# Mutating a nanobody against a bacterial YbhB/YbcL family protein

The surface that this nanobody covers is built almost entirely from loops. It belongs to a bacterial Raf kinase inhibitor-like protein of the YbhB/YbcL family, and it mixes tryptophans, prolines and cysteines with acidic and basic side chains.

Target sequence: MSLQLTSTSFEAGGEIPRRHTCEGEDLSPPLAWTGVPEGTESFALIVDDPDAPDPRAPRMTWVHWVLYDLPADVRELPEGVRTLPPGTREGKNDWRRTGYGGPCPPIGRHRYVHKLYALDAVLGDLGTPTKAELEAAMKGHVLARAELVGTYRKSAR

Starting nanobody (VHH) sequence: QVQLVESGGGLVQAGGSLRLSCAASGFTDDIFYVWWYRQAPGKEREWVAAIAIILNITWYADSVKGRFTISRDNAKNTVYLQMNSLKPEDTAVYYCNVEVFGRGGGKRDYWGQGTQVTVSA

All structures and outcomes here come from computation, and none reflects a measured affinity. Each variant is made from the template, meaning the best design so far, and is compared with it. Residues are numbered sequentially along each chain, without an antibody numbering scheme.

## F32V

F32V, in CDR1, comes out behind the starting design in the prediction. It exchanges a large aromatic ring for a short, branched side chain. Neither nanobody is placed reliably on the target, so there are no contacts to explain the difference. The starting design remains the template.

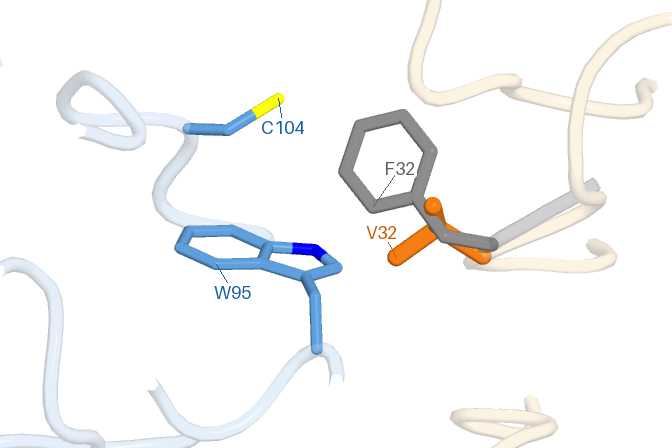
F32V beside target Trp95 and Cys104, with the old side chain in gray, the new one in orange and target residues in blue. Here and below, any dashes link polar atoms that lie close in one sampled model; the text goes by what most predictions agree on, which may be fewer bonds.

## I54F

I54F, in CDR2, is a predicted loss. The position stays hydrophobic but becomes bulkier and aromatic. Crowding is a possible cause, though the model settles on no binding orientation in which to check it. Ile54 stays.

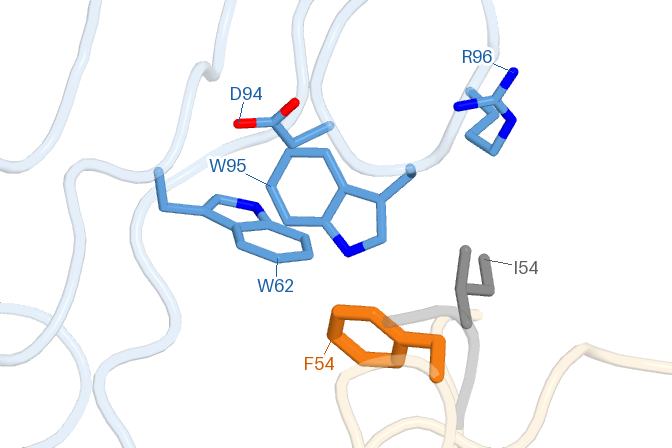
I54F with target Trp62, Asp94, Trp95 and Arg96.

## N97D

With N97D, at the base of CDR3, the nanobody is less likely to bind, by the model. Aspartate has nearly the shape of asparagine, but it carries a negative charge and lacks the amide's hydrogen bond donor. The complex is too uncertain to show which difference matters, and Asn97 is retained.

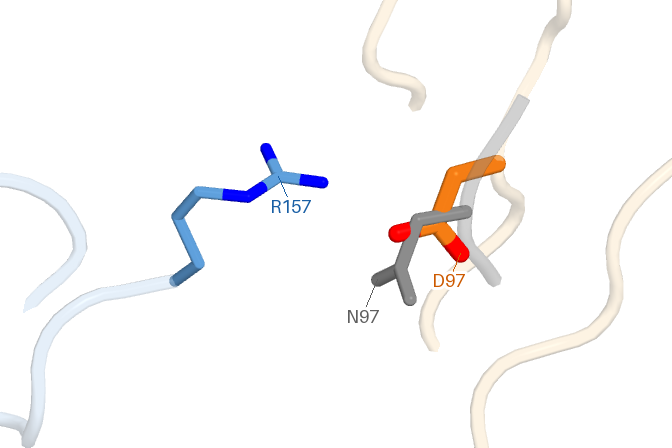
N97D with target Arg157.

## I54E

I54E falls behind the template in the prediction. A charged, flexible side chain replaces a hydrophobic one in CDR2, which could be costly in nonpolar surroundings. Without a dependable placement, that remains a guess, and the mutation is dropped.

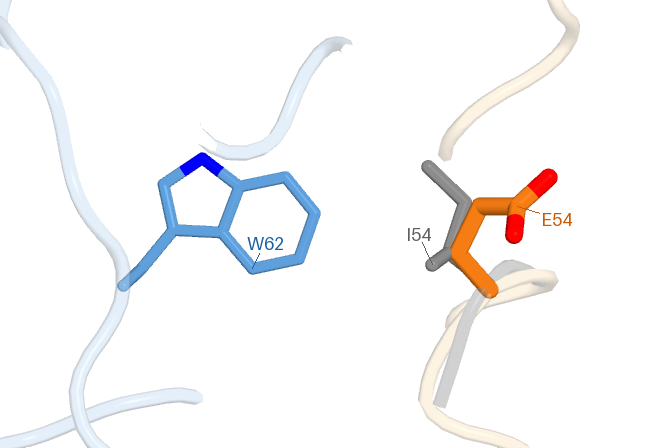
I54E near target Trp62, with the old binder laid onto the new pose.

## D30Y+I54Y

D30Y+I54Y gives a predicted loss. It puts a tyrosine in both CDR1 and CDR2, removing a negative charge from the first and adding bulk to both. No trustworthy contacts are available, and the effects of the two mutations cannot be separated. Neither is kept.

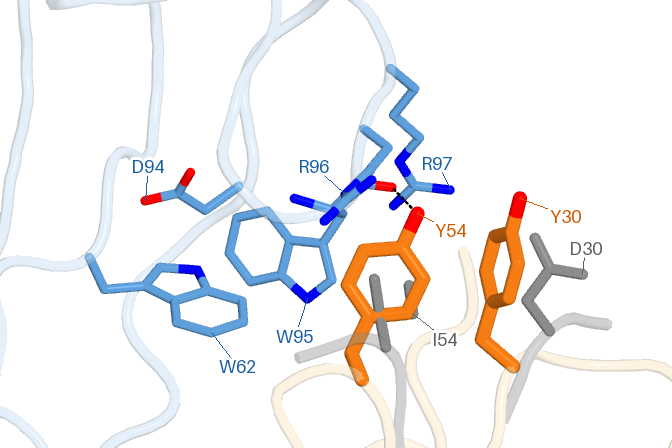
D30Y+I54Y with target Trp62, Asp94, Trp95, Arg96 and Arg97.

## F32L

F32L comes out ahead in the prediction. The nanobody now takes up a well-defined position, with Leu32 of CDR1 resting against target Trp95 and Cys104.

Compare the side chains tried here. Leucine is smaller than phenylalanine but reaches farther than valine, so a reasonable inference is that this nonpolar spot suits an intermediate size. F32L becomes part of the template, whose contacts can now be read.

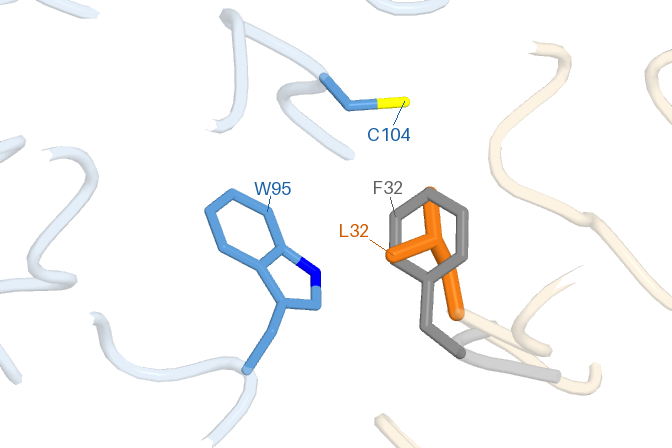
F32L with target Trp95 and Cys104.

## Y33V

The modelled interface deteriorates with Y33V. In the template, this CDR1 tyrosine forms a hydrogen bond to the backbone of target Cys104 and lies against target Pro106. Aromatic rings are common partners for proline rings. Valine offers neither a ring nor a hydroxyl, which probably explains why the nanobody's placement becomes uncertain again. Tyr33 stays.

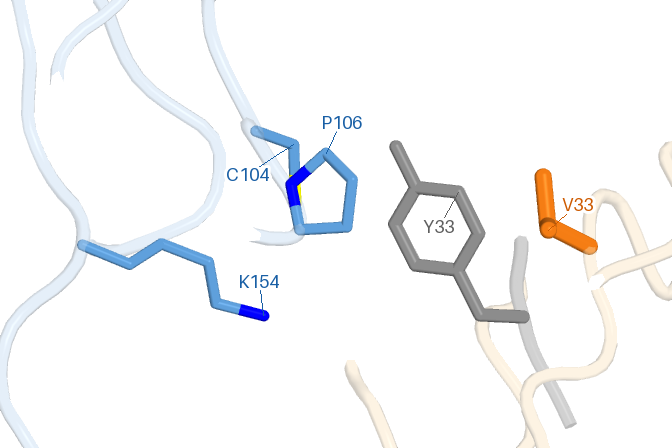
Y33V with target Cys104, Pro106 and Lys154.

## Y33L+G104R

Y33L+G104R is less likely to bind than the template, by the model. Leucine preserves more bulk at position 33 than valine does, but it still cannot supply the hydrogen bond to target Cys104. In CDR3, the nanobody's own Gly104 only grazes target Gly24 and Glu25.

An arginine near that glutamate might look attractive, yet the variant has no reliable orientation in which to show a salt bridge. The loss is consistent with Y33V, although either mutation could contribute. Both are discarded.

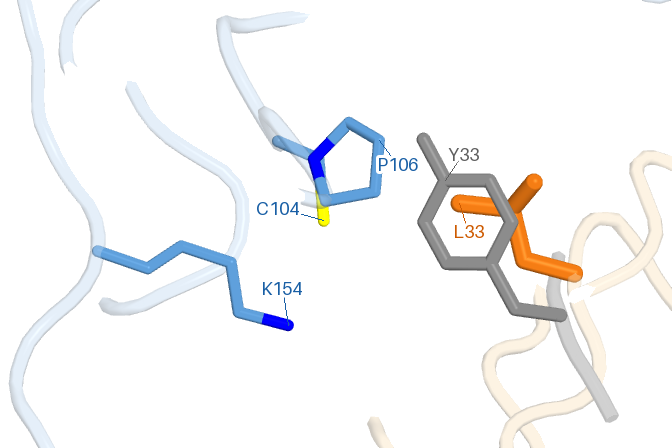
Y33L with target Cys104, Pro106 and Lys154.

## A52P

A52P brings a large predicted loss. Ala52 of CDR2 sets its methyl group against target Trp62, and with proline there the complex is no longer well defined. Proline restricts the backbone and removes its amide hydrogen, so it may distort CDR2 as well as alter this contact. The template keeps alanine.

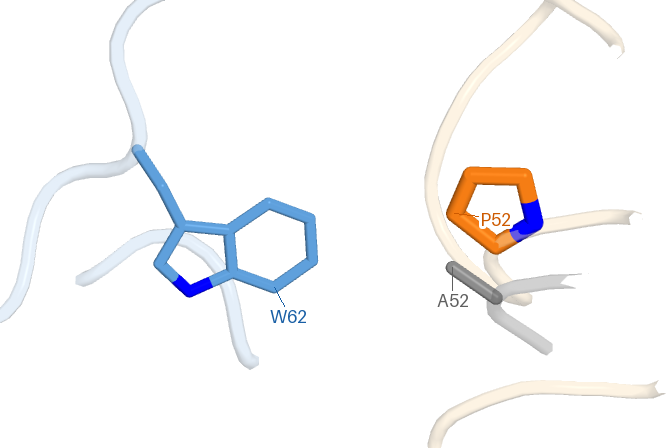
A52P with target Trp62.

## F101M

F101M leaves the prediction about level. Phe101, in CDR3, touches target Asp26 and Trp95, whereas methionine keeps only the contact with Trp95. The aromatic ring appears dispensable when another hydrophobic side chain stands in for it. With no clear gain, the template is unchanged.

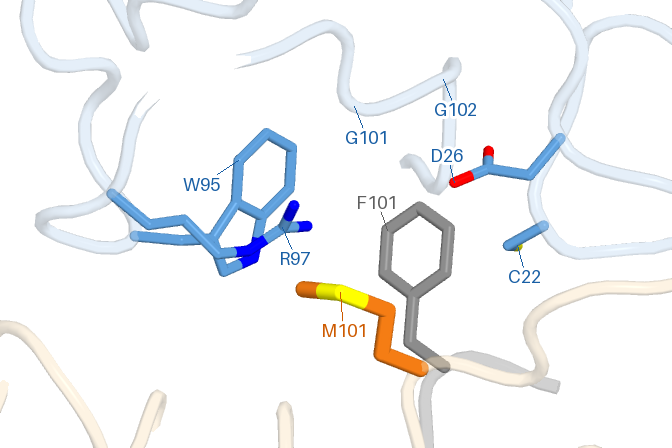
F101M with target Cys22, Asp26, Trp95 and Arg97.

## Y33P

Y33P comes out far behind in the prediction. It removes the side chain that bonds to the backbone of target Cys104 and covers target Pro106, and the nanobody loses its defined placement. Valine lacks the same features, so the greater cost here may reflect proline's added constraint on the CDR1 backbone. Tyr33 is again retained.

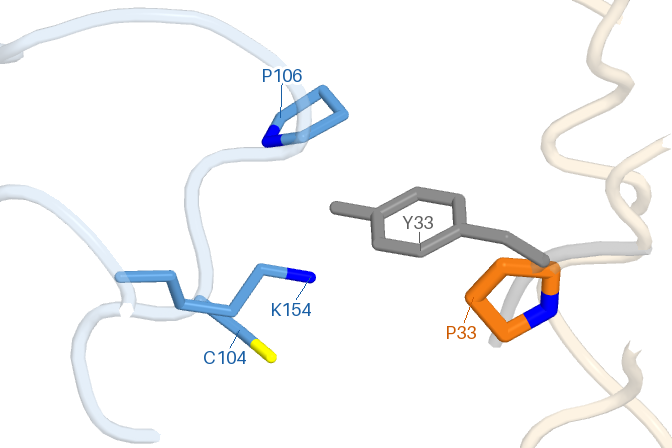
Y33P with target Cys104, Pro106 and Lys154, the variant laid onto the earlier design's pose.

## T58E

T58E makes essentially no difference to the prediction. This CDR2 position forms a hydrogen bond to target Arg59 through its backbone, and glutamate does so just as threonine does. No salt bridge appears, so placing an acid near an arginine does not guarantee that they pair. Thr58 remains in the template.

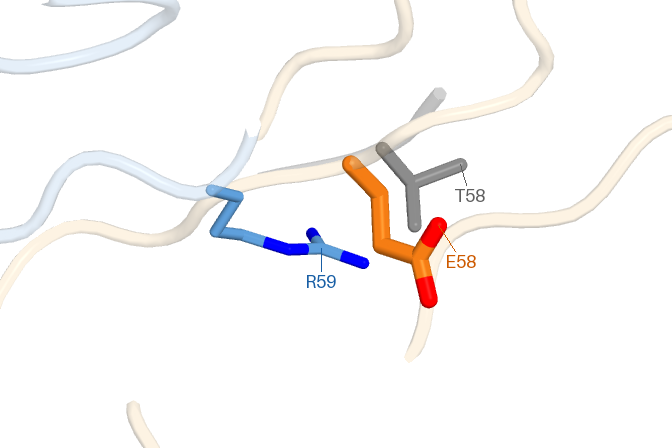
T58E with target Arg59.

## D30M+I54A

The modelled interface improves greatly with D30M+I54A. In CDR1, Asp30 forms a salt bridge with target Arg97. Met30 gives that up and instead lies against both Arg97 and target Trp95. An exposed salt bridge competes with water, so nonpolar contact can be a good trade.

In CDR2, Ile54 touches target Trp95 and Arg96. Ala54 sits against target Trp62 and Trp95 while preserving the backbone hydrogen bond to Arg96. A small side chain may let the loop settle closer to the tryptophans, which would fit the earlier losses of variants carrying phenylalanine, glutamate or tyrosine here. Neither mutation is tested alone, so the credit belongs to the pair, and both enter the template.

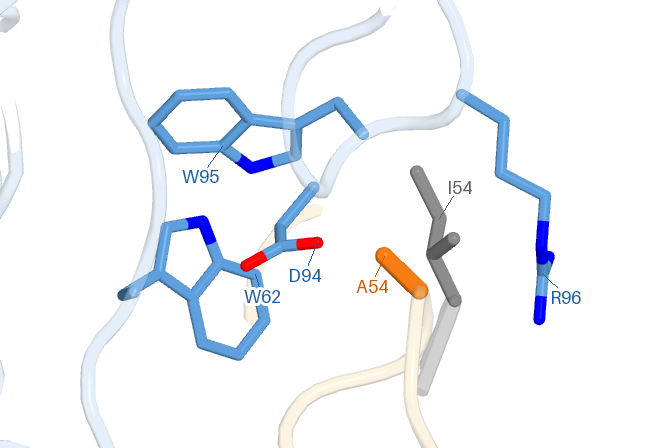
I54A with target Trp62, Asp94, Trp95 and Arg96.

## D109H

By the model, D109H makes the nanobody much less likely to bind. Asp109 of CDR3 forms a salt bridge with target Arg157. Histidine is mostly neutral and cannot replace that charge, and the variant has no dependable placement. Unlike the salt bridge given up at position 30, this one seems to be an anchor. Asp109 stays.

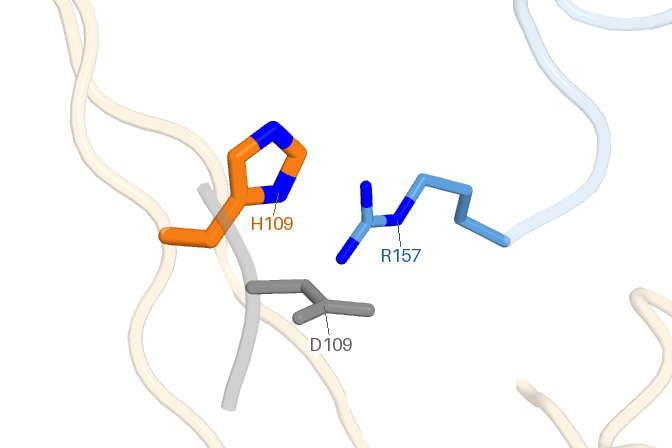
D109H with target Arg157.

## F101L

F101L is a predicted gain. In the current template, Phe101 contacts target Cys22 and Asp26, while leucine touches only Cys22. The additions come farther along CDR3, where Gly106 forms backbone-to-backbone hydrogen bonds with target Cys22 and Gly24, and Lys107 does likewise with Cys22. Meanwhile, nanobody Leu32 loses its contact with target Cys104.

Leucine's compact, branched shape may let CDR3 lie closer to the target loop. Methionine gives no such gain, so removing the ring may not be enough, although that comparison uses an earlier template. F101L is carried forward.

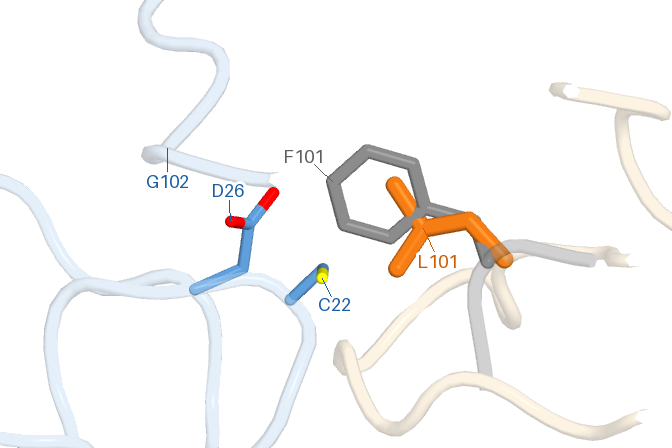
F101L with target Cys22, Asp26 and Gly102.

## I57L

I57L moves ahead of the template in the prediction. Ile57, in CDR2, contacts only target Met60. Leucine keeps that contact and also reaches target Ala52, Pro53, Arg59 and Trp62. The two side chains have identical atoms, but leucine branches one carbon farther from the backbone, which apparently suits this largely nonpolar patch. The variant becomes the template.

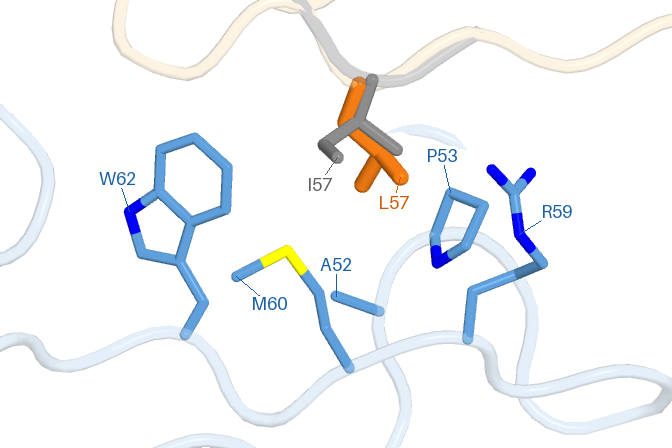
I57L with target Ala52, Pro53, Arg59, Met60 and Trp62.

## M30P

With M30P, the modelled interface deteriorates. Met30 rests against target Trp95 and Arg97, whereas proline makes no lasting contact with the target. Nanobody Leu32 also parts from Trp95, and Gly106 in CDR3 loses its backbone hydrogen bonds to target Cys22 and Gly24. These wider losses suggest that proline reshapes CDR1 or shifts how the nanobody sits. Met30 is kept.

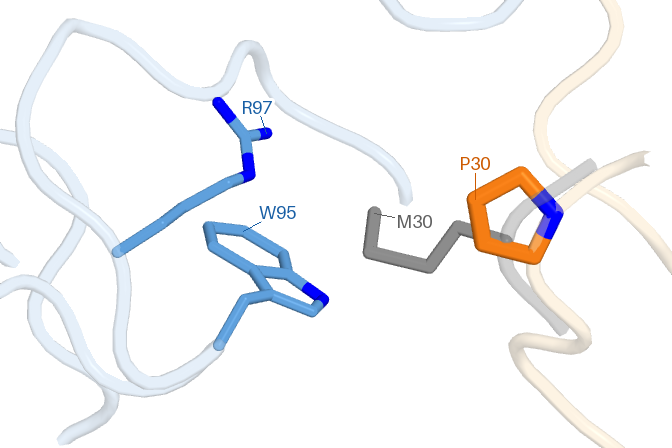
M30P with target Trp95 and Arg97.

## The final design

The best design overall is D30M+F32L+I54A+I57L+F101L. It comes out far ahead of the starting nanobody in the prediction, and its interface is modelled with confidence.

Final sequence: QVQLVESGGGLVQAGGSLRLSCAASGFTDMILYVWWYRQAPGKEREWVAAIAIALNLTWYADSVKGRFTISRDNAKNTVYLQMNSLKPEDTAVYYCNVEVLGRGGGKRDYWGQGTQVTVSA

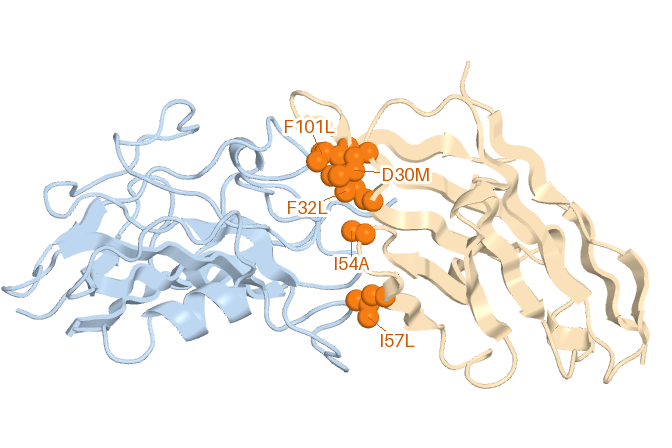
The final complex, with the target in pale blue, the nanobody in pale orange and the side chains that differ from the start as orange spheres.

## What this target wants from a binder

Around target Trp62 and Trp95, the predictions favor nonpolar side chains of the appropriate size and shape. These are leucine at nanobody positions 32 and 57, alanine at 52, and methionine at 30 paired with alanine at 54. They also favor keeping Tyr33, whose ring and hydroxyl suit target Pro106 and the backbone of target Cys104.

In CDR3, they favor Leu101, which comes with backbone pairing between nanobody Gly106 and Lys107 and the target loop around Cys22. Target Arg157 calls for acidic and polar partners: nanobody Asp109 and Glu99 form salt bridges with it, and Asn97 and Tyr37 add hydrogen bonds. More negative charge is not automatically useful, as N97D suggests. Nanobody Trp35, Trp47 and Trp59 together cover target Pro106 and Ile107, although no variant tests them.

The predictions argue against proline at nanobody positions 30, 33 and 52, aliphatic replacements for Tyr33, valine at 32, aromatic or acidic side chains at 54, and loss of the charge at 109.